# Fitting a nanobody to a Chitinophaga DUF721 protein

The nanobody in this study covers a mostly helical surface of a DUF721 domain-containing protein from Chitinophaga. Leucine, isoleucine and methionine side chains form a greasy patch there, bordered by lysines and glutamates, and the binder reaches it with its CDR1 and CDR3 loops.

The target sequence, possibly one domain of the full protein: MGDALRDYLNKSRLKPRLLEVKVQENWEQLMGKTIARYTQSIALIDGKLIITTAVGPLKQELMYSKDKILKLVNEMLEEPAIREVIIK

The starting nanobody: QVQLVESGGGLVQAGGSLRLSCAASGRTSSLDVMGWFRQAPGKEREFVAAIDLSDGSTYYADSVKGRFTISRDNAKNTVYLQMNSLKPEDTAVYYCAAMLFLFGTPSNPEDYDYWGQGTQVTVSS

Backbone model:
Amino acid sequence: MGDALRDYLNKSRLKPRLLEVKVQENWEQLMGKTIARYTQSIALIDGKLIITTAVGPLKQELMYSKDKILKLVNEMLEEPAIREVIIK
Amino acid sequence: QVQLVESGGGLVQAGGSLRLSCAASGRTSSLDVMGWFRQAPGKEREFVAAIDLSDGSTYYADSVKGRFTISRDNAKNTVYLQMNSLKPEDTAVYYCAAMLFLFGTPSNPEDYDYWGQGTQVTVSS
């Protein structure tokens, strides 16, 4: 196994964290102030964007909007980093 | 990043008509709702009308129902407010507004993410 491949794999382990921070830093710009105000946390794990909120009506709206959220986040990241949106 | 620019305001006699336009530019495909609010001197900003950009559903304040019609030109990302049978009570600054995600009803100004600068409508008797 060459050194270049090993370096790539190590760099790839850092990339999900960097993408997660970028989503967190841009959340209000992407989703608007109401959703951002009531979002408790955002995590990016294994291609899954996990959005946590305690507000029931917001969970419902987010679940109906998963495809839009996925599109907006991947467009901002400029790559297909997210394959699934999970609402908790 | 969405910019909203209103046009079409002016002075009109009671019983007359005006058509307001709101041109949206930027990332307009991210918008769920566009609508109109108005504010008269000494009064709070008031919901007028809104349209859900995904399905075309329209919403109106009771005070304008039957007189005002909101519509959309998808080709130009422009929303129109046709105001008929105008009354002096309709005198106000009219603001275009847009919402990224519809949450609840489109009547609460605090849920709108983008606002235009406003256009004056004056209805004289």
């Amino acid at each position: 196994m060459g050194d270049a491949l090993r370096d790539y794999l190590n760099k790839s382990r850092l990339k999900p964290r960097l993408l997660e921070v970028k989503v967190q830093e841009n959340w209000e710009q992407l989703m608007g102030k109401t959703i951002a105000r009531y979002t408790q946390s955002i995590a990016l794990i294994d291609g899954k964007l996990i959005i946590t909120t305690a507000v029931g009506p917001l969970k419902q709206e987010l679940m109906y909007s998963k495809d839009k959220i996925l599109k907006l986040v991947n467009e901002m990241l400029e790559e297909p980093a997210i394959r699934e949106v999970i609402i908790k | 990043q969405v910019q909203l620019v209103e046009s079409g305001g002016g002075l009109v006699q009671a019983g007359g008509s005006l058509r307001l336009s709101c041109a949206a530019s930027g990332r307009t495909s991210s918008l769920d709702v566009m609508g109109w609010f108005r504010q008269a001197p000494g009064k709070e900003r008031e919901f007028v009308a809104a349209i859900d950009l995904s399905d075309g559903s329209t919403y109106y304040a009771d005070s304008v129902k039957g007189r005002f019609t909101i519509s959309r030109d998808n080709a130009k990302n422009t929303v129109y407010l046709q105001m008929n049978s105008l009354k002096p009570e309709d005198t106000a600054v009219y603001y275009c507004a847009a919402m990224l995600f519809l949450f609840g009803t489109p009547s609460n100004p605090e849920d709108y993410d983008y606002w235009g600068q406003g256009t004056q409508v004056t209805v004289s008797s």

All structures and binding effects here come from computer predictions, not experiments. Residues are numbered sequentially along each chain, without an antibody numbering scheme. Each mutant is made from, and compared with, the current lead, which at first is the starting design.

1. What happens on changing the binder's tyrosine 112 to glutamate? This CDR3 residue hydrogen bonds through its backbone to the target's Lys33. The modelled interaction gets much weaker. The mutant has no reliable placement on the target, and since glutamate could make the same backbone bond, the ring may matter for the loop's shape.

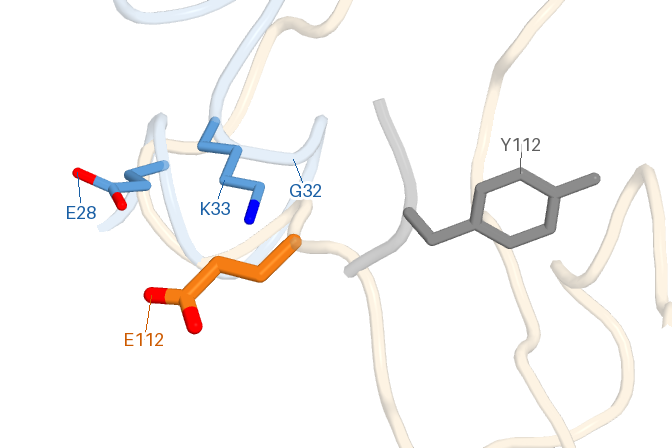
Tyrosine 112 to glutamate, laid onto the earlier pose near Glu28, Gly32 and Lys33, with the old side chain gray, the new one orange and target residues blue. Dashes in these pictures mark polar contacts in a single prediction; the text goes by what most predictions agree on, which may be fewer bonds.

2. How does the binder respond to changing leucine 31 to tyrosine? The leucine, in CDR1, only grazes the target's Lys68. Predicted affinity decreases. Tyrosine grazes the same lysine, while CDR3 picks up contacts with the target's Gln29, Gly32 and Tyr38. These gains do not explain the decline.

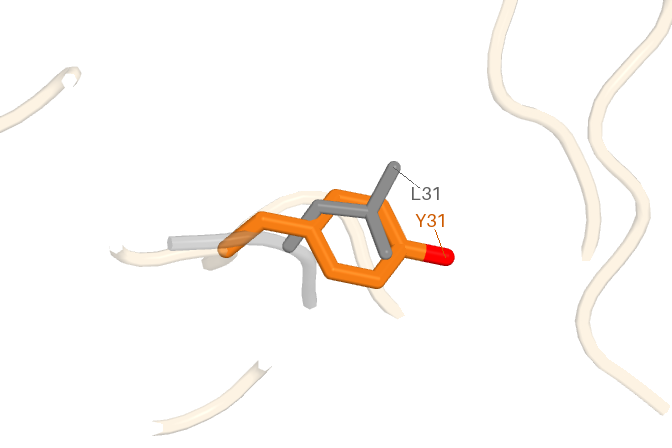
Leucine 31 to tyrosine, with no target residue close enough to draw.

3. What about leucine 102 to arginine in CDR3? The leucine makes only glancing contact with the target's Glu61. Predicted binding is essentially unchanged, and the lead stays. Arginine forms no salt bridge with the glutamate, and neighboring binder residues lose contact with the target's Met31 and Pro57 at no evident cost.

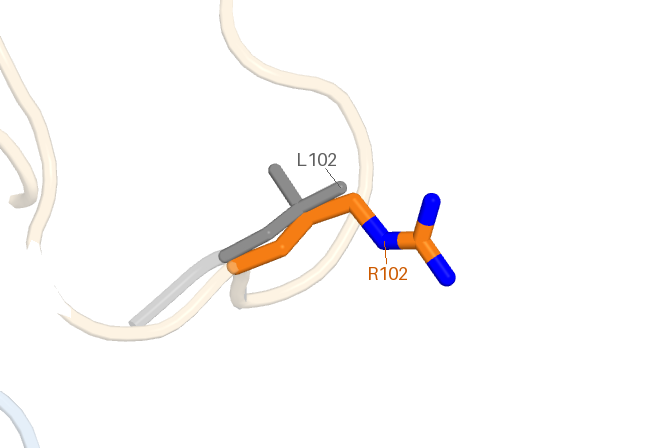
Leucine 102 to arginine, with no target residue within drawing range.

4. What follows from changing phenylalanine 101 to leucine? This CDR3 ring nestles among the target's Met31, Ile35, Ser65, Lys68, Ile69 and Leu72. The replacement is predicted to be very harmful, and the binder's position becomes uncertain. Leucine is still hydrophobic, but probably cannot fill the pocket as the broad, flat ring does.

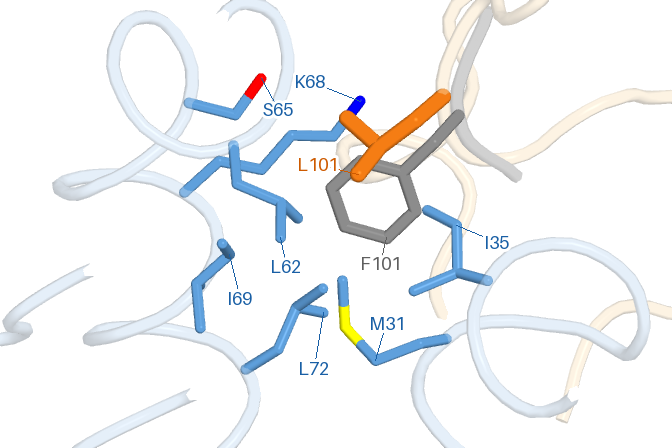
Phenylalanine 101 to leucine among the target's Met31, Ile35, Leu62, Ser65, Lys68, Ile69 and Leu72.

5. What does changing aspartate 32 to methionine do? This CDR1 aspartate forms a salt bridge with the target's Lys68, but also sits near the like-charged Glu61. Predicted affinity falls sharply. No dependable complex emerges, which suggests that the attraction to the lysine outweighs any repulsion from the glutamate.

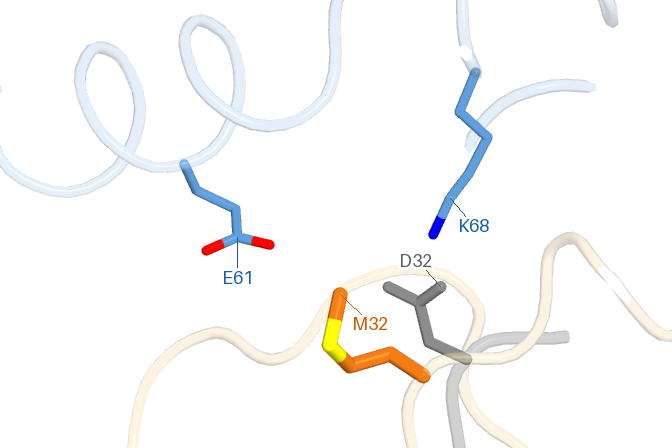
Aspartate 32 to methionine beside the target's Glu61 and Lys68.

6. Does changing glutamate 110 to aspartate make a difference? In CDR3, the glutamate brushes the target's Lys33 and Thr34. The modelled interaction holds steady, and the replacement is not kept. Aspartate preserves the charge and makes a backbone hydrogen bond to Lys33, apparently too small a gain to matter.

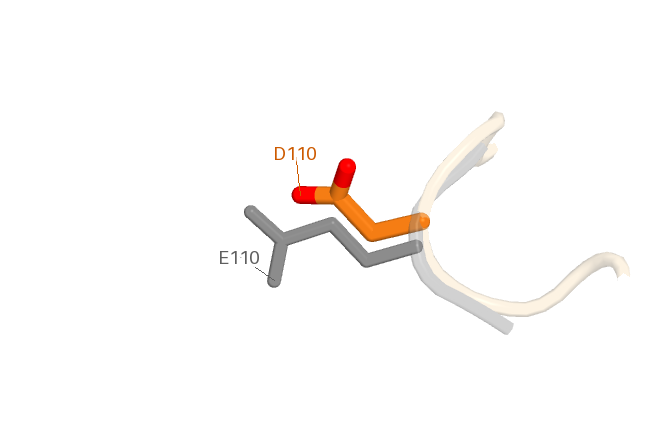
Glutamate 110 to aspartate, with no target residue near enough to show.

7. How does leucine 31 to valine fare? The binder's leucine has only its faint contact with the target's Lys68. This replacement is predicted to be harmless, though it does not displace the lead. Valine keeps that light touch, so this peripheral position seems to accept a small aliphatic group more readily than tyrosine's ring.

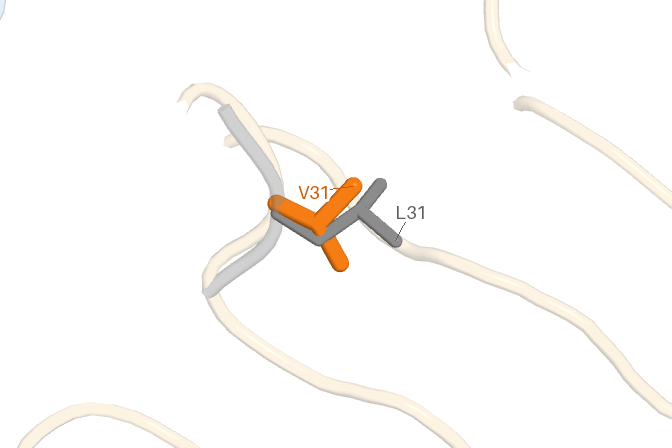
Leucine 31 to valine, with no target residue in drawing range.

8. What comes of changing tyrosine 114 to leucine? The tyrosine, at the end of CDR3, skims the target's Gln29. Predicted affinity stays about level, so the lead is retained. Leucine has no lasting contact with the target, implying that the original touch contributes little.

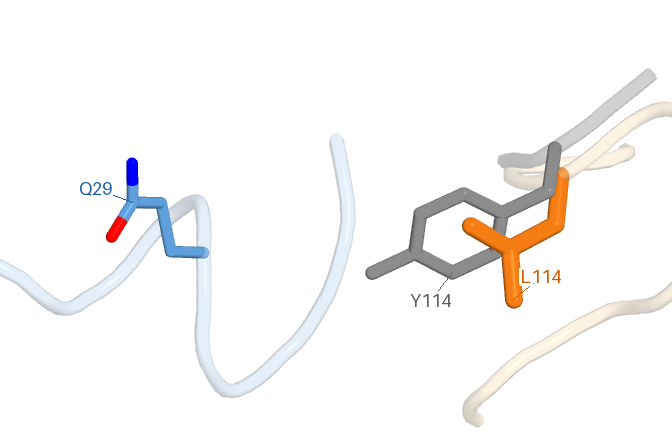
Tyrosine 114 to leucine near the target's Gln29.

9. What is the effect of changing phenylalanine 101 to serine? The binder's ring occupies the pocket between the target's Met31, Ile35, Ile69 and Leu72. The replacement is predicted to impair binding, and the mutant cannot be placed with confidence. A small polar side chain would presumably leave these greasy walls uncovered.

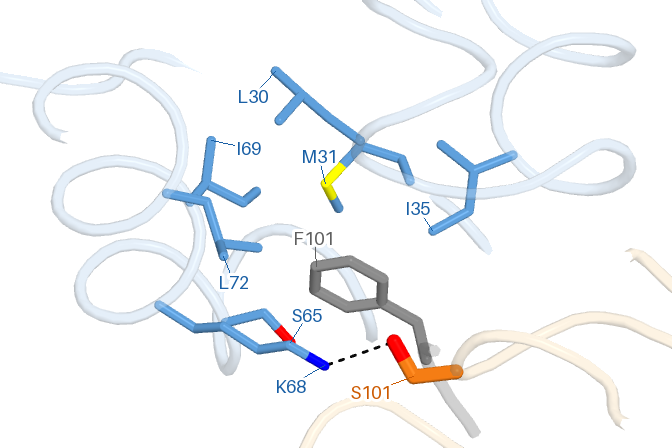
Phenylalanine 101 to serine with the target's Leu30, Met31, Ile35, Ser65, Lys68, Ile69 and Leu72.

10. And phenylalanine 101 to tryptophan? This puts a larger aromatic group where the binder's ring meets the target's Met31, Ile69 and their neighbors. The modelled interaction gets weaker. With no trustworthy pose the cause is uncertain, but the fused rings may suit the pocket's shape less well.

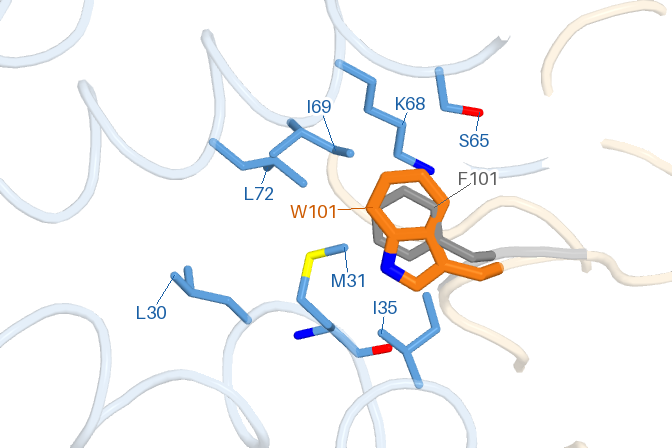
Phenylalanine 101 to tryptophan amid the target's Leu30, Met31, Ile35, Ser65, Lys68, Ile69 and Leu72.

11. Where does phenylalanine 101 to tyrosine lead? It adds just a hydroxyl to the binder's ring in that same pocket. Predicted affinity drops steeply, and the complex is left poorly defined. The hydroxyl probably lacks either room or a hydrogen-bonding partner among the nonpolar side chains.

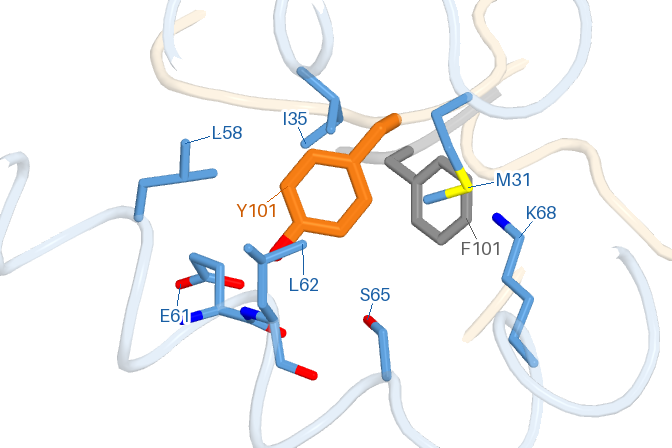
Phenylalanine 101 to tyrosine near the target's Met31, Ile35, Leu58, Glu61, Leu62, Ser65 and Lys68.

12. What happens on changing phenylalanine 103 to valine? This CDR3 ring lies against the target's Thr34, Pro57 and Leu58. The modelled interaction gets stronger, and this mutant becomes the current lead. Valine keeps Thr34 and trades Pro57 and Leu58 for Ile35, while the binder's Glu110 gains a backbone hydrogen bond to the target's Lys33. The compact side chain may let the loop settle more snugly.

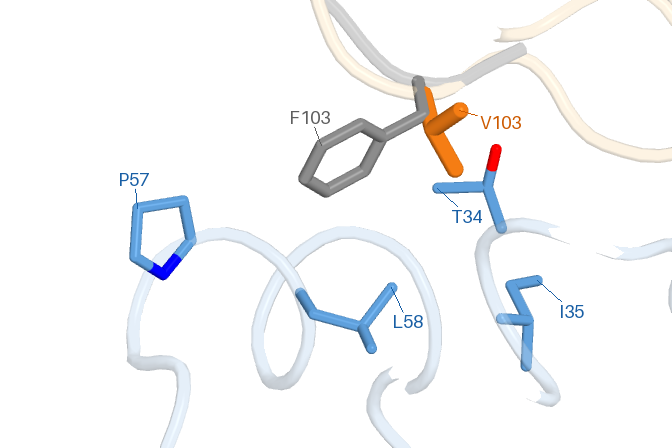
Phenylalanine 103 to valine beside the target's Thr34, Ile35, Pro57 and Leu58.

13. How does aspartate 113 to asparagine play out? In the current lead, this CDR3 aspartate rests on the target's Gly32 and hydrogen bonds to the backbone of Lys33. The replacement is predicted to improve binding and is carried forward along with Val103. Asparagine bonds instead to the backbone of the target's Gln29 and Leu30, probably because its amide can donate hydrogen bonds to carbonyl oxygens, which a charged aspartate cannot. Nearby, the binder's Leu100 shifts from the target's Met31 to Leu72. Binder Glu110 now lies against the target's Lys33 and bonds with it backbone to backbone, while binder Tyr112 loses its bond there.

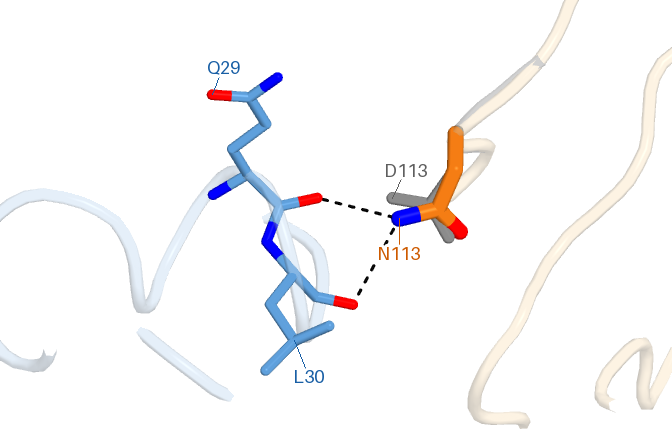
Aspartate 113 to asparagine near the target's Gln29 and Leu30, with the old binder laid onto the new pose.

14. What does leucine 100 to lysine bring? The CDR3 leucine leans on the target's Leu72 and makes a backbone hydrogen bond to Lys68. Predicted affinity decreases greatly. Lysine keeps that bond and reaches the target's Leu30, touching it and bonding to its backbone, but leaves Leu72. The binder's Ser30 also loses Leu72, Val103 loses the target's Thr34, and Glu110 loses its backbone bond with Lys33. A positive charge on a greasy patch ringed by lysines likely unsettles the fit.

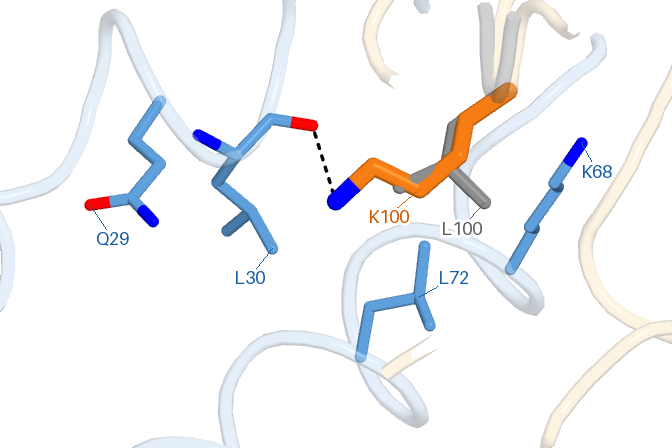
Leucine 100 to lysine with the target's Gln29, Leu30, Lys68 and Leu72.

15. How does phenylalanine 101 to tryptophan behave in the current lead? The binder's ring now contacts the target's Leu30, Met31, Ser65, Lys68, Ile69 and Leu72. The replacement is predicted to impair binding severely. Tryptophan occupies the pocket, reaches Ile35 and hydrogen bonds to the Leu30 backbone, but the binder's Glu110 and Asp111 lose their bonds to the backbone of the target's Lys33. The extra bulk may push the rest of CDR3 out of position.

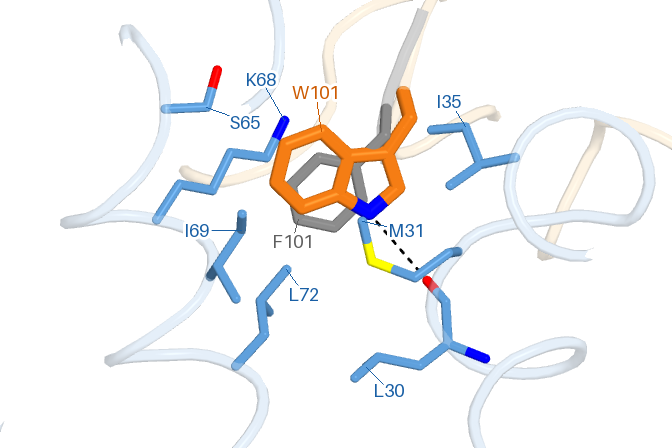
Phenylalanine 101 to tryptophan in the current lead, among the target's Leu30, Met31, Ile35, Ser65, Lys68, Ile69 and Leu72.

16. What about serine 54 to asparagine? This CDR2 serine has no consistent contact with the target. The replacement is predicted to be neutral and is not adopted. Asparagine makes no lasting contact either, so the position seems to lie outside the interface.

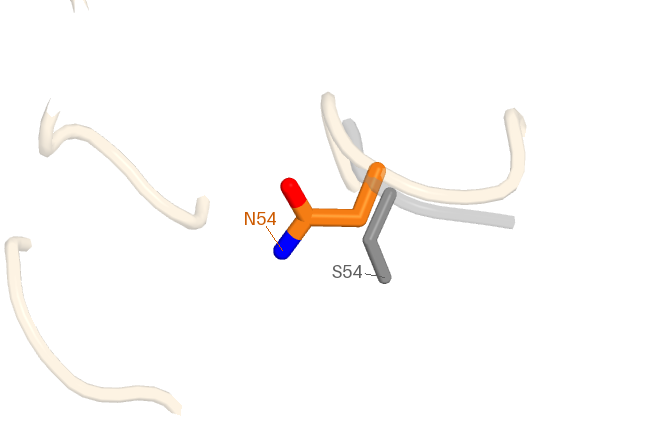
Serine 54 to asparagine, with no target residue close enough to appear.

17. What does tyrosine 112 to glutamate do in this background? The binder's tyrosine no longer has a stable contact with the target. The modelled interaction becomes far weaker, with no reliable pose. Direct contacts do not explain this. The ring may support CDR3, or the added negative charge may be unwelcome beside the binder's Glu110 and Asp111.

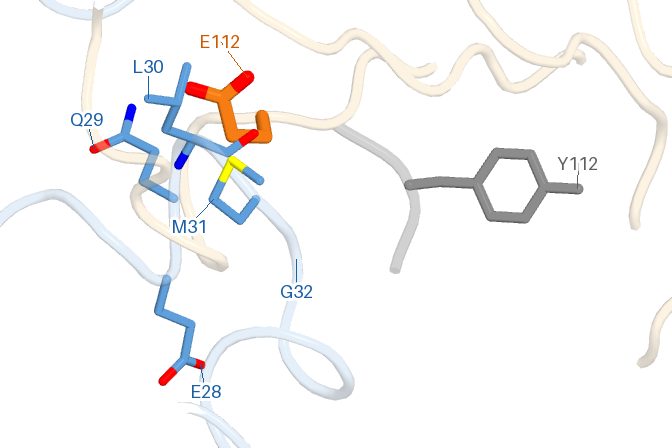
Tyrosine 112 to glutamate, laid onto the earlier pose near the target's Glu28, Gln29, Leu30, Met31 and Gly32.

18. What results from changing aspartate 32 to glycine? The binder's aspartate still forms its salt bridge with the target's Lys68. The replacement is predicted to be harmful. Glycine hardly reaches the lysine, and as with methionine, the missing charge pair is the likely cause.

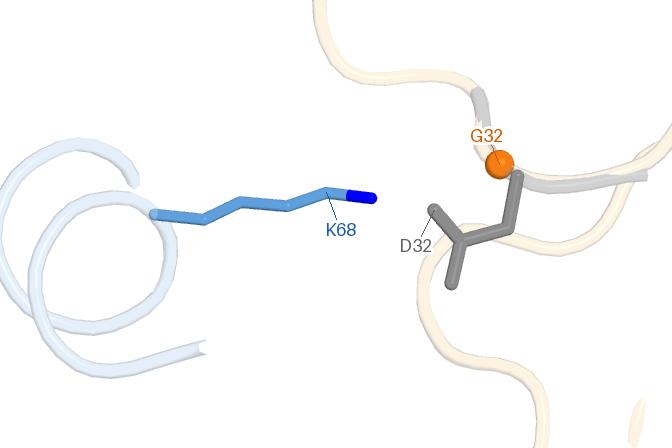
Aspartate 32 to glycine beside the target's Lys68.

19. How does phenylalanine 101 to glutamine turn out? The binder's ring sits against the target's Leu30, Met31, Ile69 and Leu72, with Ser65 and Lys68 alongside. Predicted affinity decreases drastically, and no convincing pose is found. A flexible polar side chain probably offers neither the shape nor the greasy surface this pocket favors.

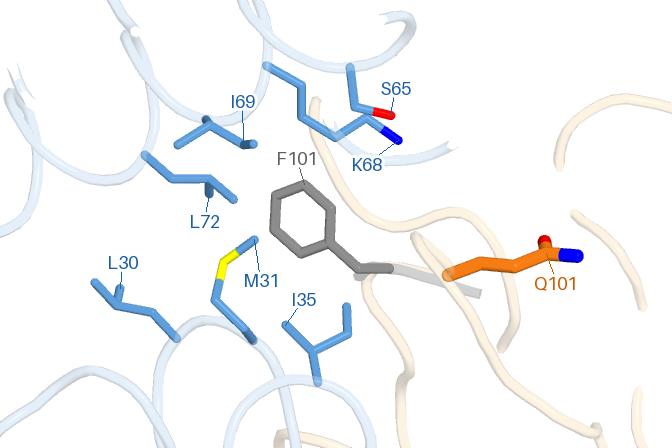
Phenylalanine 101 to glutamine with the target's Leu30, Met31, Ile35, Ser65, Lys68, Ile69 and Leu72.

The best design overall carries two replacements, phenylalanine 103 to valine and aspartate 113 to asparagine. It is predicted to bind far better than the starting nanobody, although its modelled interface is only moderately confident.

Its sequence: QVQLVESGGGLVQAGGSLRLSCAASGRTSSLDVMGWFRQAPGKEREFVAAIDLSDGSTYYADSVKGRFTISRDNAKNTVYLQMNSLKPEDTAVYYCAAMLFLVGTPSNPEDYNYWGQGTQVTVSS

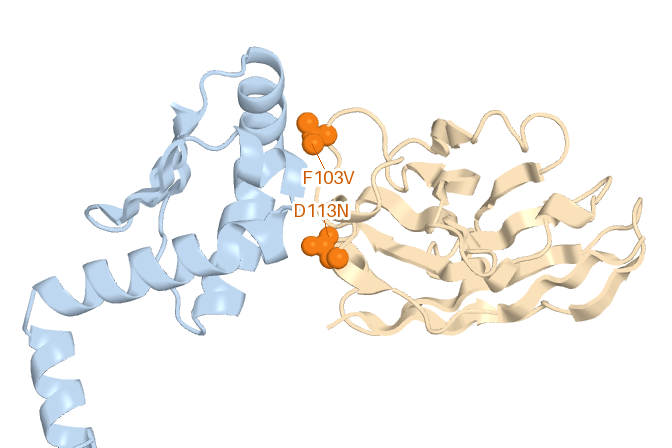
The whole final complex, with the target pale blue, the binder pale orange and the side chains that differ from the start as orange spheres.

So what does this target want from a binder? The predictions favor a hydrophobic center, with Phe101 in the pocket lined by the target's Leu30, Met31, Ile69 and Leu72. Every alternative tried there, whether smaller, larger or more polar, lowers predicted affinity. Beside it, they favor a nonpolar Leu100 against the target's Leu72 and a compact Val103 against Thr34 and Ile35.

Around that center, the models favor matched polar partners. The binder's Asp32 pairs with the target's Lys68, and its neutral Asn113 bonds to the backbone of Gln29 and Leu30. In the best design, the binder's Glu110 and Asp111 also hold the target's Lys33 and Thr34, Ser30 contacts Lys68 and Leu72, and Arg27 pairs with Glu75, though of these only position 110 is varied.

Binder positions 54, 102, 110 and 114 tolerate the replacements tried, and 31 tolerates valine. The predictions argue against tyrosine at 31, removing the acid at 32, lysine at 100, and glutamate in place of Tyr112, a residue that appears to matter even without a steady hold on the target.